# Shaping a minibinder against an ASCH domain-containing protein

The target, an ASCH domain-containing protein from a Candidatus Bathyarchaeota archaeon: MAGRKILRFKEKFKEDILSGRKTTTIRRYSKLKPGEIVRIEAGGEVIGEAEIRKVVRKEFKNLTVKDALSDGFKSLNDLKRMLQSLYGEIYEDDTLYIIEFKLLNIRRQY

The starting binder, 81 residues long: QSIEELIKRIAKVDKDFGEFLRREYKRSKENEKRVLKIFIGNADHIEIARKLVKEDPEFRRALKELMKRYGISGDMKEIFQ

Structure prediction before any mutation:
């Protein structure tokens, strides 16, 4: 059975996600659609579930400071450096997927 | 080895992602490094890489050689375990 899709993050984004500072992720490719429920994984650990609220396609040159803040970065330059670190050279007219998600629950350990 | 062969094998696992990579390869004037970084730079695609590395010796060899050729060393343990 095709299980629930997983949206994976590096460990360093875990606290940003849990705190609500990071409500988007930016990918070069995605098939996610609004309304889908996904598992959130950070550093290889499932930390909860989220609903995909919005998926916006945007060219790299059109990223804004607001996009960076929603993605958990303090500045547009920080966001752009992270994206270039992940994907290498990014052309100004490269399409990016900005995926907004809303946490539905958090997996707690007692 | 060539990125085109990697893309063919990726497309057998995820046709839409394979088509995306092929389009990016063509659009970038056949820039192998850029396409390779797109493939391995998103954590969501690591399971495709692991599956193919485990199941397809030619894919395993080709990916390792391309990553070495372009000096890409992050997550090698995670992909090739």
């Amino acid at each position: 059975m095709a299980g629930r899709k997983i949206l994976r993050f590096k460990e360093k984004f875990k606290e940003d996600i849990l705190s609500g500072r990071k409500t988007t992720t930016i990918r070069r490719y995605s098939k996610l659609k609004p309304g889908e429920i996904v598992r959130i994984e950070a550093g290889g650990e499932v930390i909860g579930e989220a609903e995909i609220r919005k998926v916006v396609r945007k060219e790299f040159k059109n990223l804004t400071v607001k996009d960076a803040l929603s993605d958990g970065f303090k500045s547009l330059n920080d966001l752009k450096r992270m994206l270039q670190s992940l994907y290498g050279e990014i052309y100004e007219d490269d399409t990016l997927y900005i995926i907004e998600f809303k946490l539905l629950n958090i997996r707690r350990q007692y | 080895q060539s990125i085109e062969e990697l893309i063919k094998r990726i497309a057998k696992v995820d046709k839409d992602f394979g088509e995306f990579l092929r389009r990016e390869y063509k659009r970038s004037k056949e820039n192998e490094k850029r396409v390779l970084k797109i493939f391995i730079g998103n954590a969501d695609h690591i399971e495709i890489a692991r599956k193919l590395v485990k199941e397809d010796p030619e894919f395993r060899r080709a990916l390792k050689e391309l990553m070495k050729r372009y000096g890409i060393s992050g997550d090698m343990k995670e992909i090739f375990q």

The site on the target is rich in positive charge, with Arg8 and Arg27 on strands and Lys10, Arg28 and Lys31 in loops. It also offers the rings of Tyr29, Tyr87 and Tyr91 and an acidic pair, Asp93 and Asp94. The binder meets it mainly through helices 2, 3 and 4.

All structures here, and all judgments of whether binding rises, falls or holds, are computed rather than measured. Each mutant is built from and compared with the running best, initially the starting binder. Mutated residues always belong to the binder, and their contact partners to the target.

## Helix 2 and the target's basic residues

Binder Phe20 rests against target Arg28 and Tyr29, while Glu24 forms a salt bridge with Arg28. What's the likely effect of F20M+E24A?

Likely a loss in binding. Met20 keeps both partners, but Ala24 has no lasting contact and the binder shifts position. Losing the charge pair is a plausible cause.

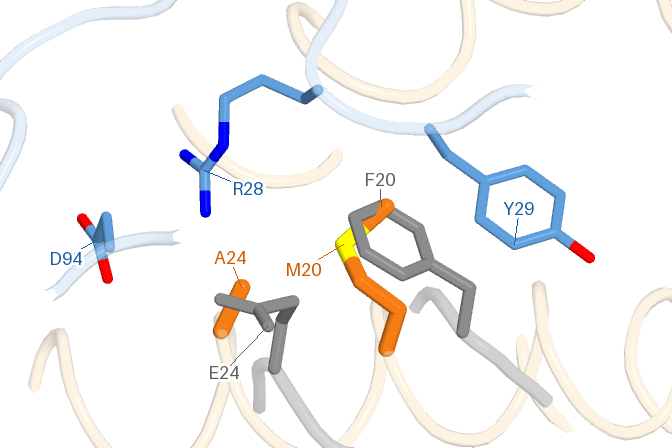
F20M+E24A beside target Arg28, Tyr29 and Asp94, with old side chains gray, new ones orange and target residues blue. The close-ups each come from a single predicted structure, whose polar contacts are dashed; some don't hold up in repeat predictions, and the text doesn't count them.

Binder Ile38 touches target Arg28, and Asp44 bonds to the Arg8 backbone and pairs with target Arg27. Is I38F+D44L at least as good as the running best?

No, it is predicted to fall short. Phe38 still meets Arg28, but Leu44 makes no stable contact, probably because a hydrocarbon side chain cannot replace aspartate's polar bonds.

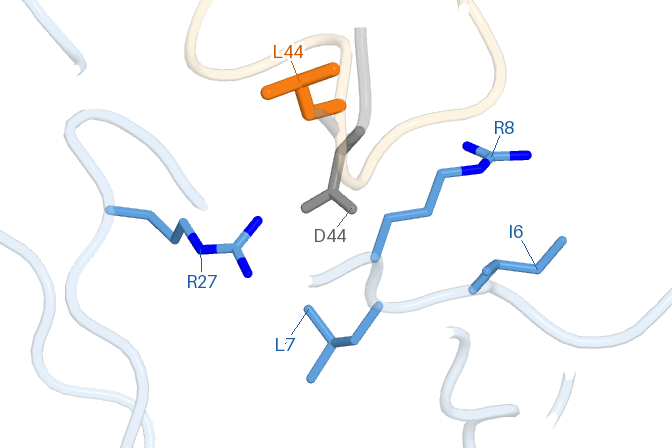
D44L with target Ile6, Leu7, Arg8 and Arg27.

Does F17W+E24Q improve recognition, given that binder Phe17 lies against target Tyr29 and Glu24 pairs with Arg28?

No, predicted recognition worsens greatly. Trp17 stays on Tyr29, and Gln24 hydrogen-bonds to Arg28 in place of the salt bridge. The missing charge, the larger ring or both may be responsible.

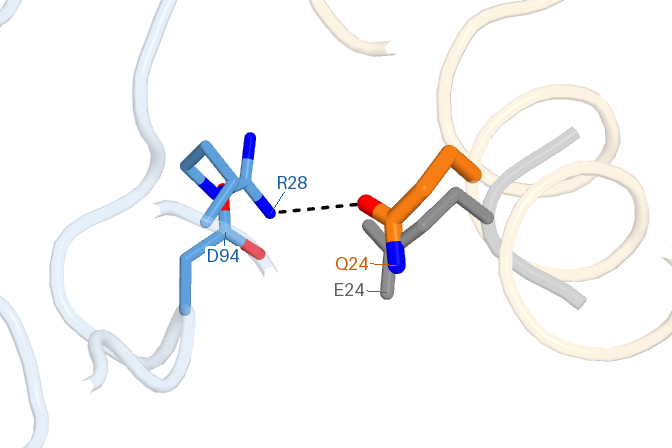
E24Q with target Arg28 and Asp94.

Binder Lys37 bonds to the backbone of target Ser85 and touches Tyr87 and Gly88, while Ala43 touches Arg8. With K37R+A43E, does the binder hold on any differently?

Yes, it is expected to hold on better, and this mutant becomes the running best. Arg37 keeps the Ser85 and Tyr87 contacts. Glu43, on helix 4, extends along Arg8, Phe9 and Lys10 and forms a salt bridge with the lysine. That new charge pair may explain the gain, though neither mutation is tested alone.

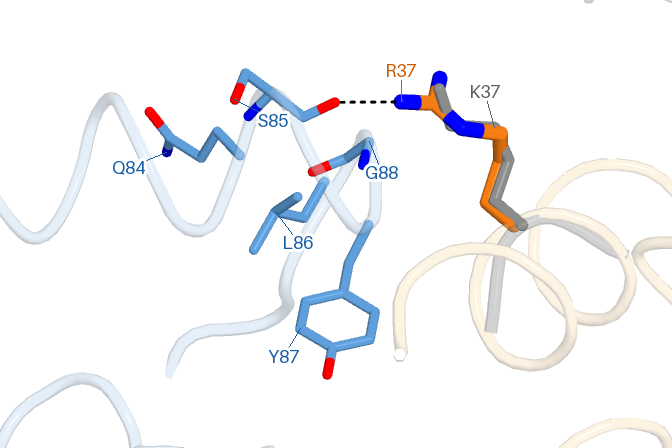
K37R with target Gln84, Ser85, Leu86, Tyr87 and Gly88.

## Around target Arg28 and Tyr29

Binder Phe17 now touches target Tyr29 and makes a backbone hydrogen bond with it, and Glu47 leans on Arg8. What is F17H+E47R likely to do?

It likely weakens binding. His17 contacts Tyr29 and Lys31 without that bond, and Arg47 only grazes Ile6 and Arg8. Binder His45 also leaves Tyr29, so looser packing around the tyrosine may contribute.

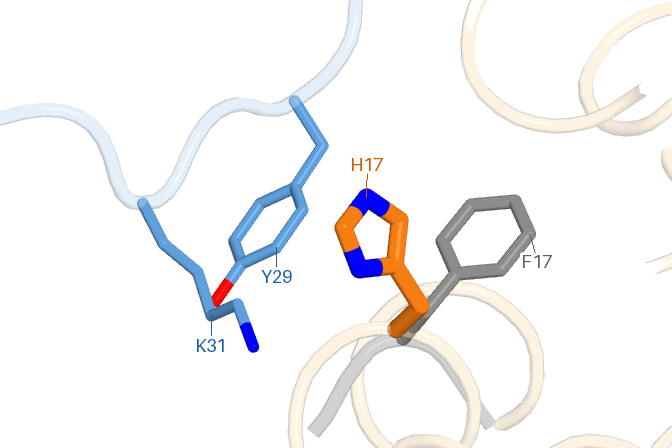
F17H with target Tyr29 and Lys31.

The binder's own Arg27 forms salt bridges with target Asp93 and Asp94, and Ile38 sits against Arg28. Does R27K+I38L at least match the running best?

No, it falls far short in the prediction. Lys27 keeps both bridges and Leu38 still touches Arg28, so the local contacts do not explain the drop. Farther away, binder Asn42 loses its hold on target Arg27.

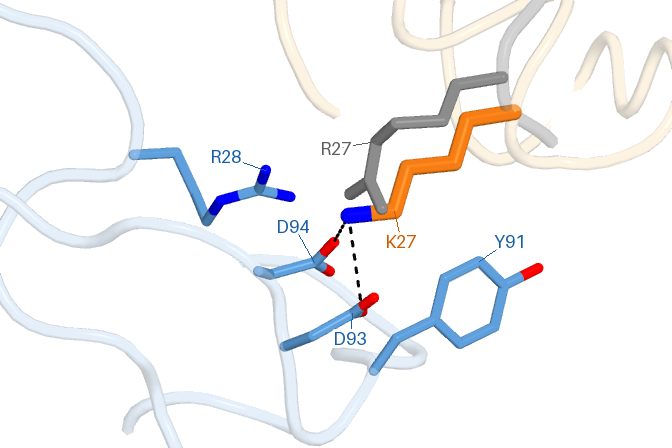
R27K with target Arg28, Tyr91, Asp93 and Asp94.

Does F20Y+E47P confer better recognition, where binder Phe20 meets target Arg28 and Tyr29, and Glu47 meets Arg8?

No, computed recognition is about the same, and the running best stays. Tyr20 remains on Tyr29 and hydrogen-bonds to Arg28, including its backbone, while Pro47 still touches Arg8. Keeping an aromatic ring at position 20 may be what makes the swap tolerable.

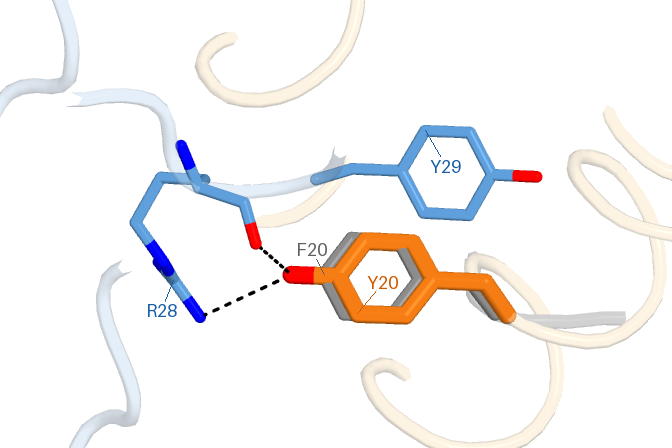
F20Y with target Arg28 and Tyr29.

F20V+G41Q removes that ring from target Arg28 and Tyr29 and enlarges binder Gly41, which just brushes Leu86 and Tyr87. Does the binder's grip change?

Yes, its predicted grip is far weaker, and the binder cannot be placed reliably on the target. Valine may be too small to replace the ring, or glutamine may crowd the end of helix 3.

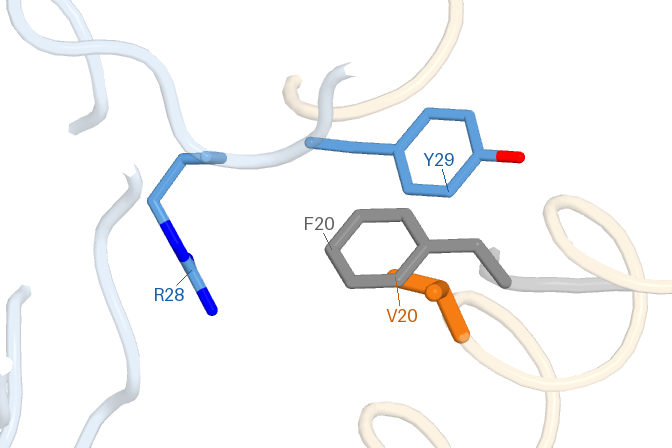
F20V with target Arg28 and Tyr29.

Binder Phe20 and Ile38 both press on target Arg28, with Phe20 also covering Tyr29. What should we expect from F20L+I38V?

Likely a large loss in binding. Leu20 keeps Arg28 but gives up Tyr29, and Val38 scarcely reaches Arg28 or Tyr87. The two smaller side chains seem to leave this patch underfilled.

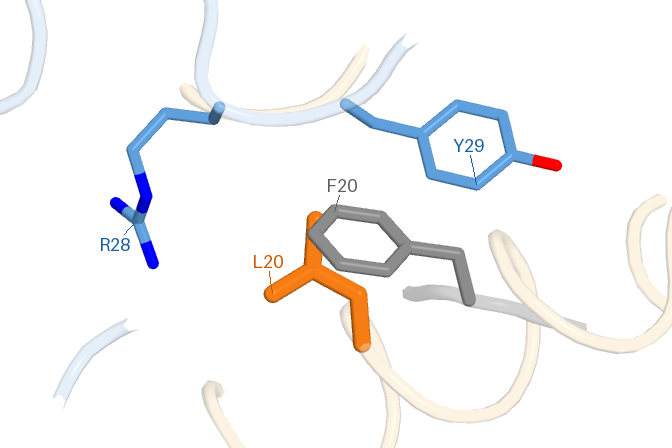
F20L with target Arg28 and Tyr29.

## The charged contacts of helices 2, 3 and 4

Binder Ile38 rests on target Arg28, while Asp44 now pairs with both Arg8 and Arg27 of the target and bonds to the Arg8 backbone. Does I38F+D44T clear the bar set by the running best?

No, it is predicted to miss by a wide margin. Phe38 stays on Arg28, but Thr44 keeps only a hydrogen bond to target Arg27, and binder Arg37 loses Ser85 and Tyr87. Lost charge and added bulk on helix 3 could both matter.

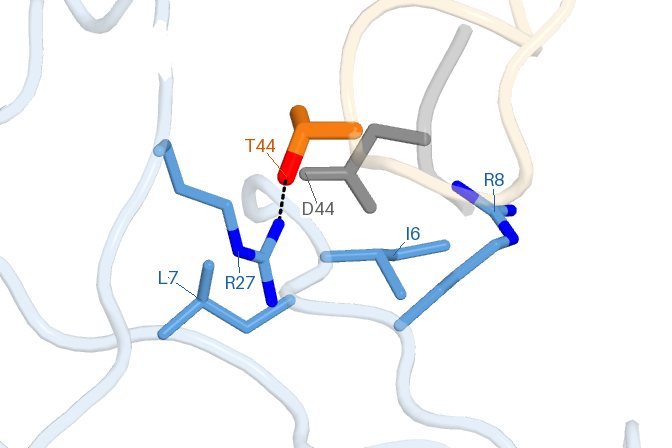
D44T with target Ile6, Leu7, Arg8 and Arg27.

Binder Asp16 touches target Lys31, and Glu24 bridges to Arg28. Is the target better recognized with D16M+E24K?

No, modelled recognition is far worse, with no trustworthy bound arrangement. The mutant strips two acids from a basic surface, and Lys24 would probably repel Arg28.

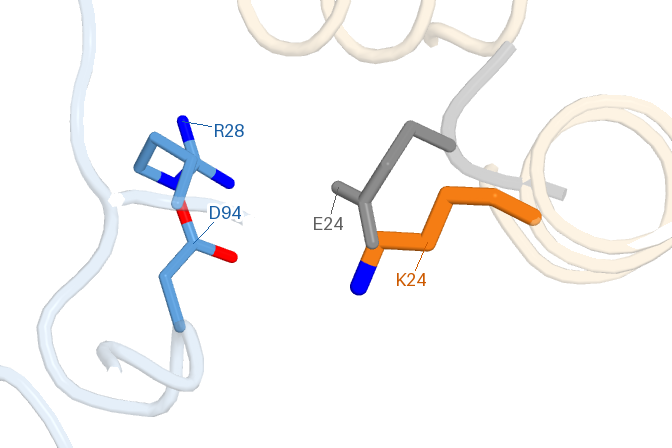
E24K with target Arg28 and Asp94.

If E24I+I38L replaces binder Glu24 and Ile38, both partners of target Arg28, does the binder hold on differently?

Yes, it is expected to lose much of its hold, and its placement becomes uncertain. Isoleucine cannot form a salt bridge. I38L also appears in an earlier steep loss, hinting that side-chain shape matters there.

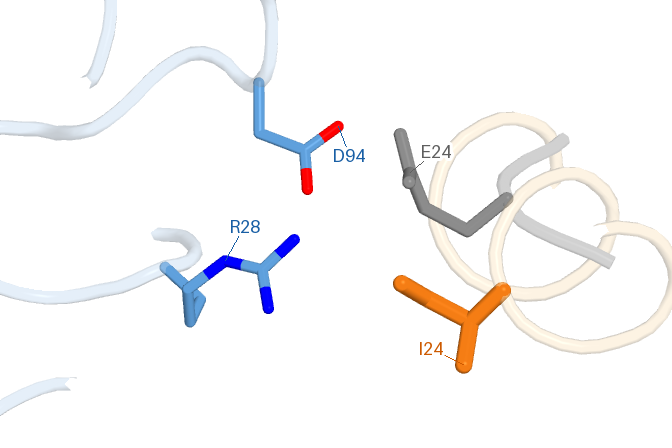
E24I with target Arg28 and Asp94.

On helix 3, binder Arg34 lies against target Tyr91 and pairs with Asp94, and Ile38 contacts Arg28. What's the likely result of R34I+I38E?

Likely a severe loss in binding, and no dependable model of the complex emerges. An acid near Arg28 might seem attractive, but it replaces a nonpolar packing residue while Ile34 gives up the charge that matches Asp94. Either could be costly.

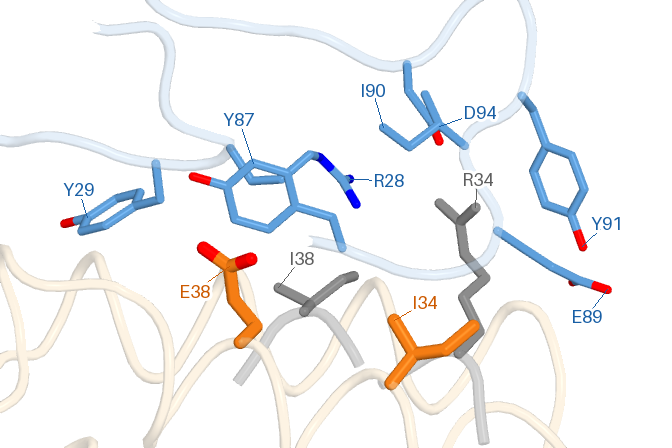
R34I+I38E with target Arg28, Tyr29, Tyr87, Glu89, Ile90, Tyr91 and Asp94.

F17Y+R34I alters binder Phe17, on target Tyr29, and again removes Arg34 from Tyr91 and Asp94. Can it equal the running best?

No, it is computed to fall far below, again without a reliable placement. The shared R34I suggests that the arginine matters, although the added hydroxyl at position 17 could also hurt.

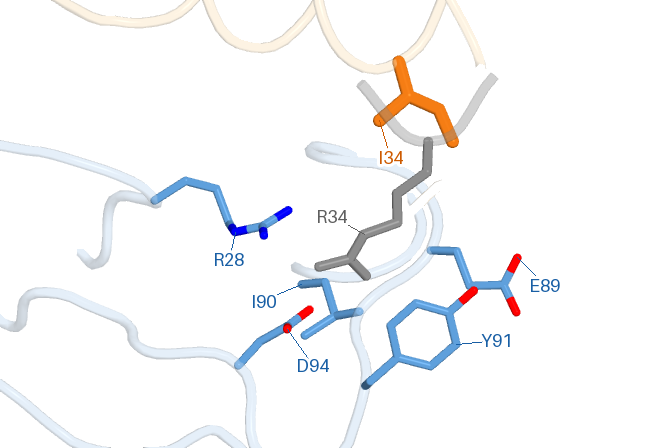
R34I with target Arg28, Glu89, Ile90, Tyr91 and Asp94.

## The target's strands and the binder's periphery

Binder Asn42, in the loop before helix 4, hydrogen-bonds to target Arg27 and touches Tyr87. Asp44 pairs with target Arg8 and Arg27 and bonds to the Arg8 backbone. Does N42D+D44N improve recognition?

Yes, predicted recognition improves, and this becomes the running best. Asp42 takes over the salt bridge to target Arg27. Asn44 hydrogen-bonds to that arginine and to the backbones of both Ile6 and Arg8. The mutations plausibly cooperate: the charge moves to the loop, leaving position 44 with an amide that can both donate and accept hydrogen bonds.

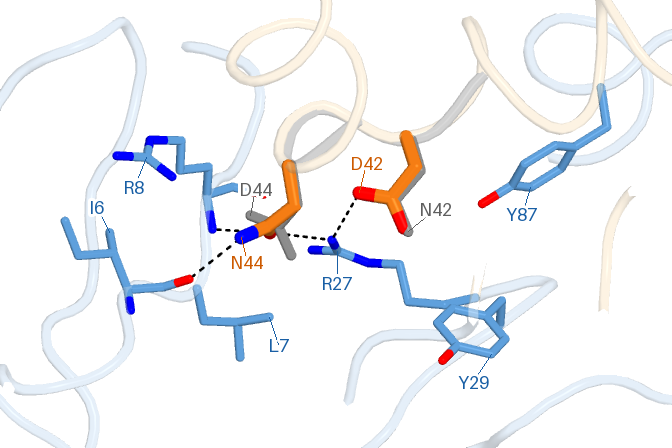
N42D+D44N with target Ile6, Leu7, Arg8, Arg27, Tyr29 and Tyr87.

Binder Ile3 and Lys8, on helix 1, make no lasting contact with the target. Does I3L+K8E alter the hold?

Not really; the predicted hold is much as before, and the mutations are not kept. Neither new residue engages the target, which probably explains the indifference.

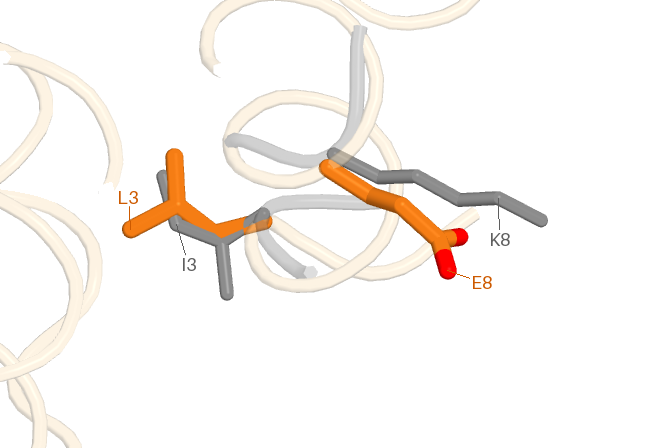
I3L+K8E, with no target residue near enough to draw.

Binder Glu24 pairs with target Arg28, and Asn44 bonds to target Ile6, Arg8 and Arg27. How is E24K+N44Q likely to affect binding?

A large loss is likely. Lys24 puts positive charge beside Arg28, and binder Arg27 loses its bridges to Asp93 and Asp94. Gln44 keeps the backbone bonds but not the bond to target Arg27. Charge reversal is a reasonable suspect, since every mutant lacking Glu24 fares worse.

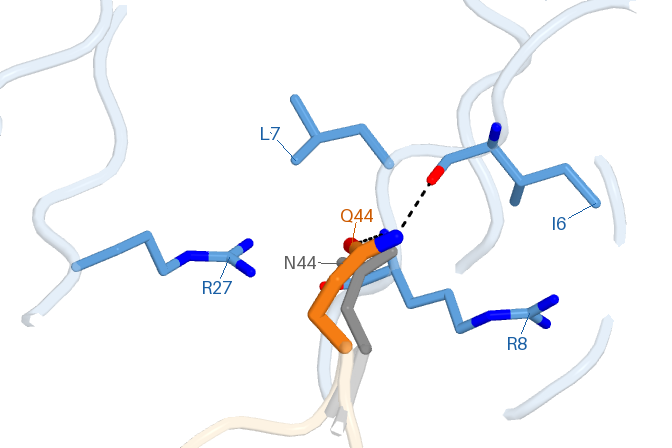
N44Q with target Ile6, Leu7, Arg8 and Arg27.

Binder Arg27 pairs with target Asp93 and Asp94 but sits near the like-charged Arg28, and Glu43 pairs with Lys10. Does R27A+E43D measure up to the running best?

Yes, it is predicted to roughly match it, without replacing it. Ala27 loses contact, while Asp43 keeps the Lys10 bridge and adds a bond to that residue's backbone. The bridges from binder Arg27 may be dispensable, or their loss may be offset by reduced repulsion and the new bond.

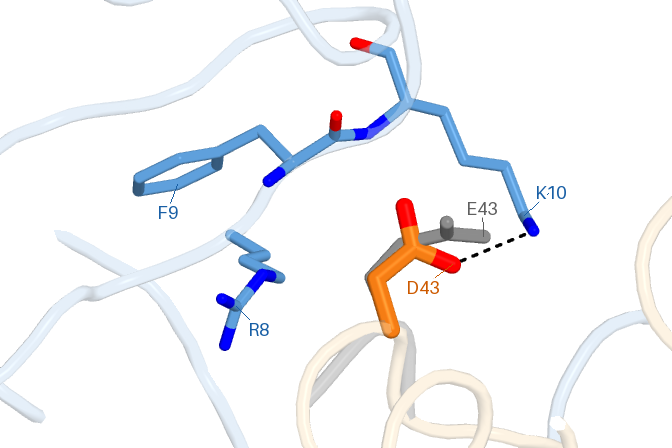
E43D with target Arg8, Phe9 and Lys10.

Binder Arg37 bonds to the backbones of target Ser85 and Leu86 and touches Tyr87, while Glu43 bridges to Lys10. Does R37E+E43F bring better recognition?

No, computed recognition worsens sharply. Glu37 only skims the target from Leu86 to Glu89, and Phe43 lies along Arg8, Phe9 and Lys10 with no salt bridge. Binder Asp42 also loses target Arg27. Glutamate cannot donate arginine's hydrogen bonds, and packing alone seems a poor substitute for the lost polar links.

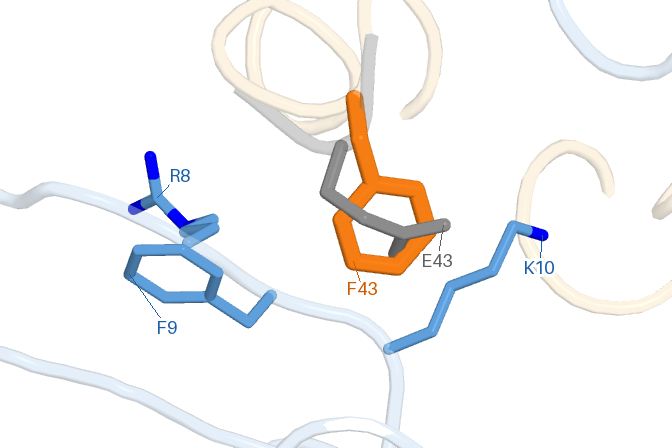
E43F with target Arg8, Phe9 and Lys10.

## The whole interface

The best design overall carries K37R+N42D+A43E+D44N and is predicted to bind far better than the start, with a confidently modelled interface.

Its sequence: QSIEELIKRIAKVDKDFGEFLRREYKRSKENEKRVLRIFIGDENHIEIARKLVKEDPEFRRALKELMKRYGISGDMKEIFQ

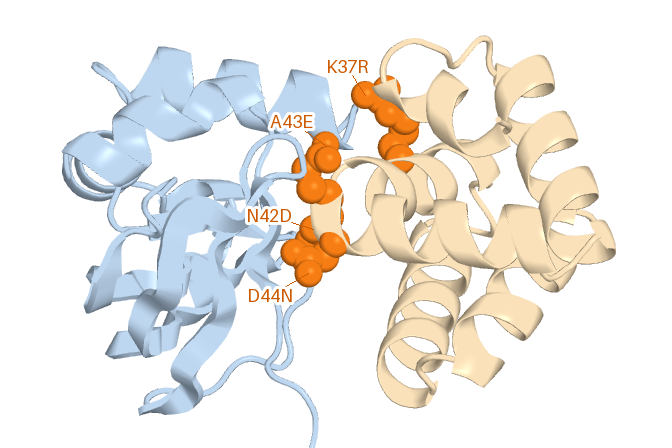
The final complex, with the target pale blue, the binder pale orange and side chains that differ from the start as orange spheres.

What does this target want from a binder? Because mutations come in pairs, preferences at single positions are inferences. Around target Arg28 and Tyr29, the predictions favor binder Phe17, phenylalanine or tyrosine at 20, Glu24 for charge pairing and Ile38 for packing. On helix 3 they favor Arg34 facing target Tyr91 and Asp94, and Arg37 donating hydrogen bonds to the target backbone.

Near the target's strands, they favor binder Asp42 against target Arg27, either acid at 43 against Lys10, and, alongside Asp42, Asn44 bonding to the backbone. Binder positions 3, 8, 27 and 47 each tolerate at least one substitution.

The predictions argue against removing or reversing the charge at 24, aliphatic side chains at 20, isoleucine at 34, reshaping Ile38, an acid at 37 combined with a ring at 43, and leaving target Arg27 without an acidic partner.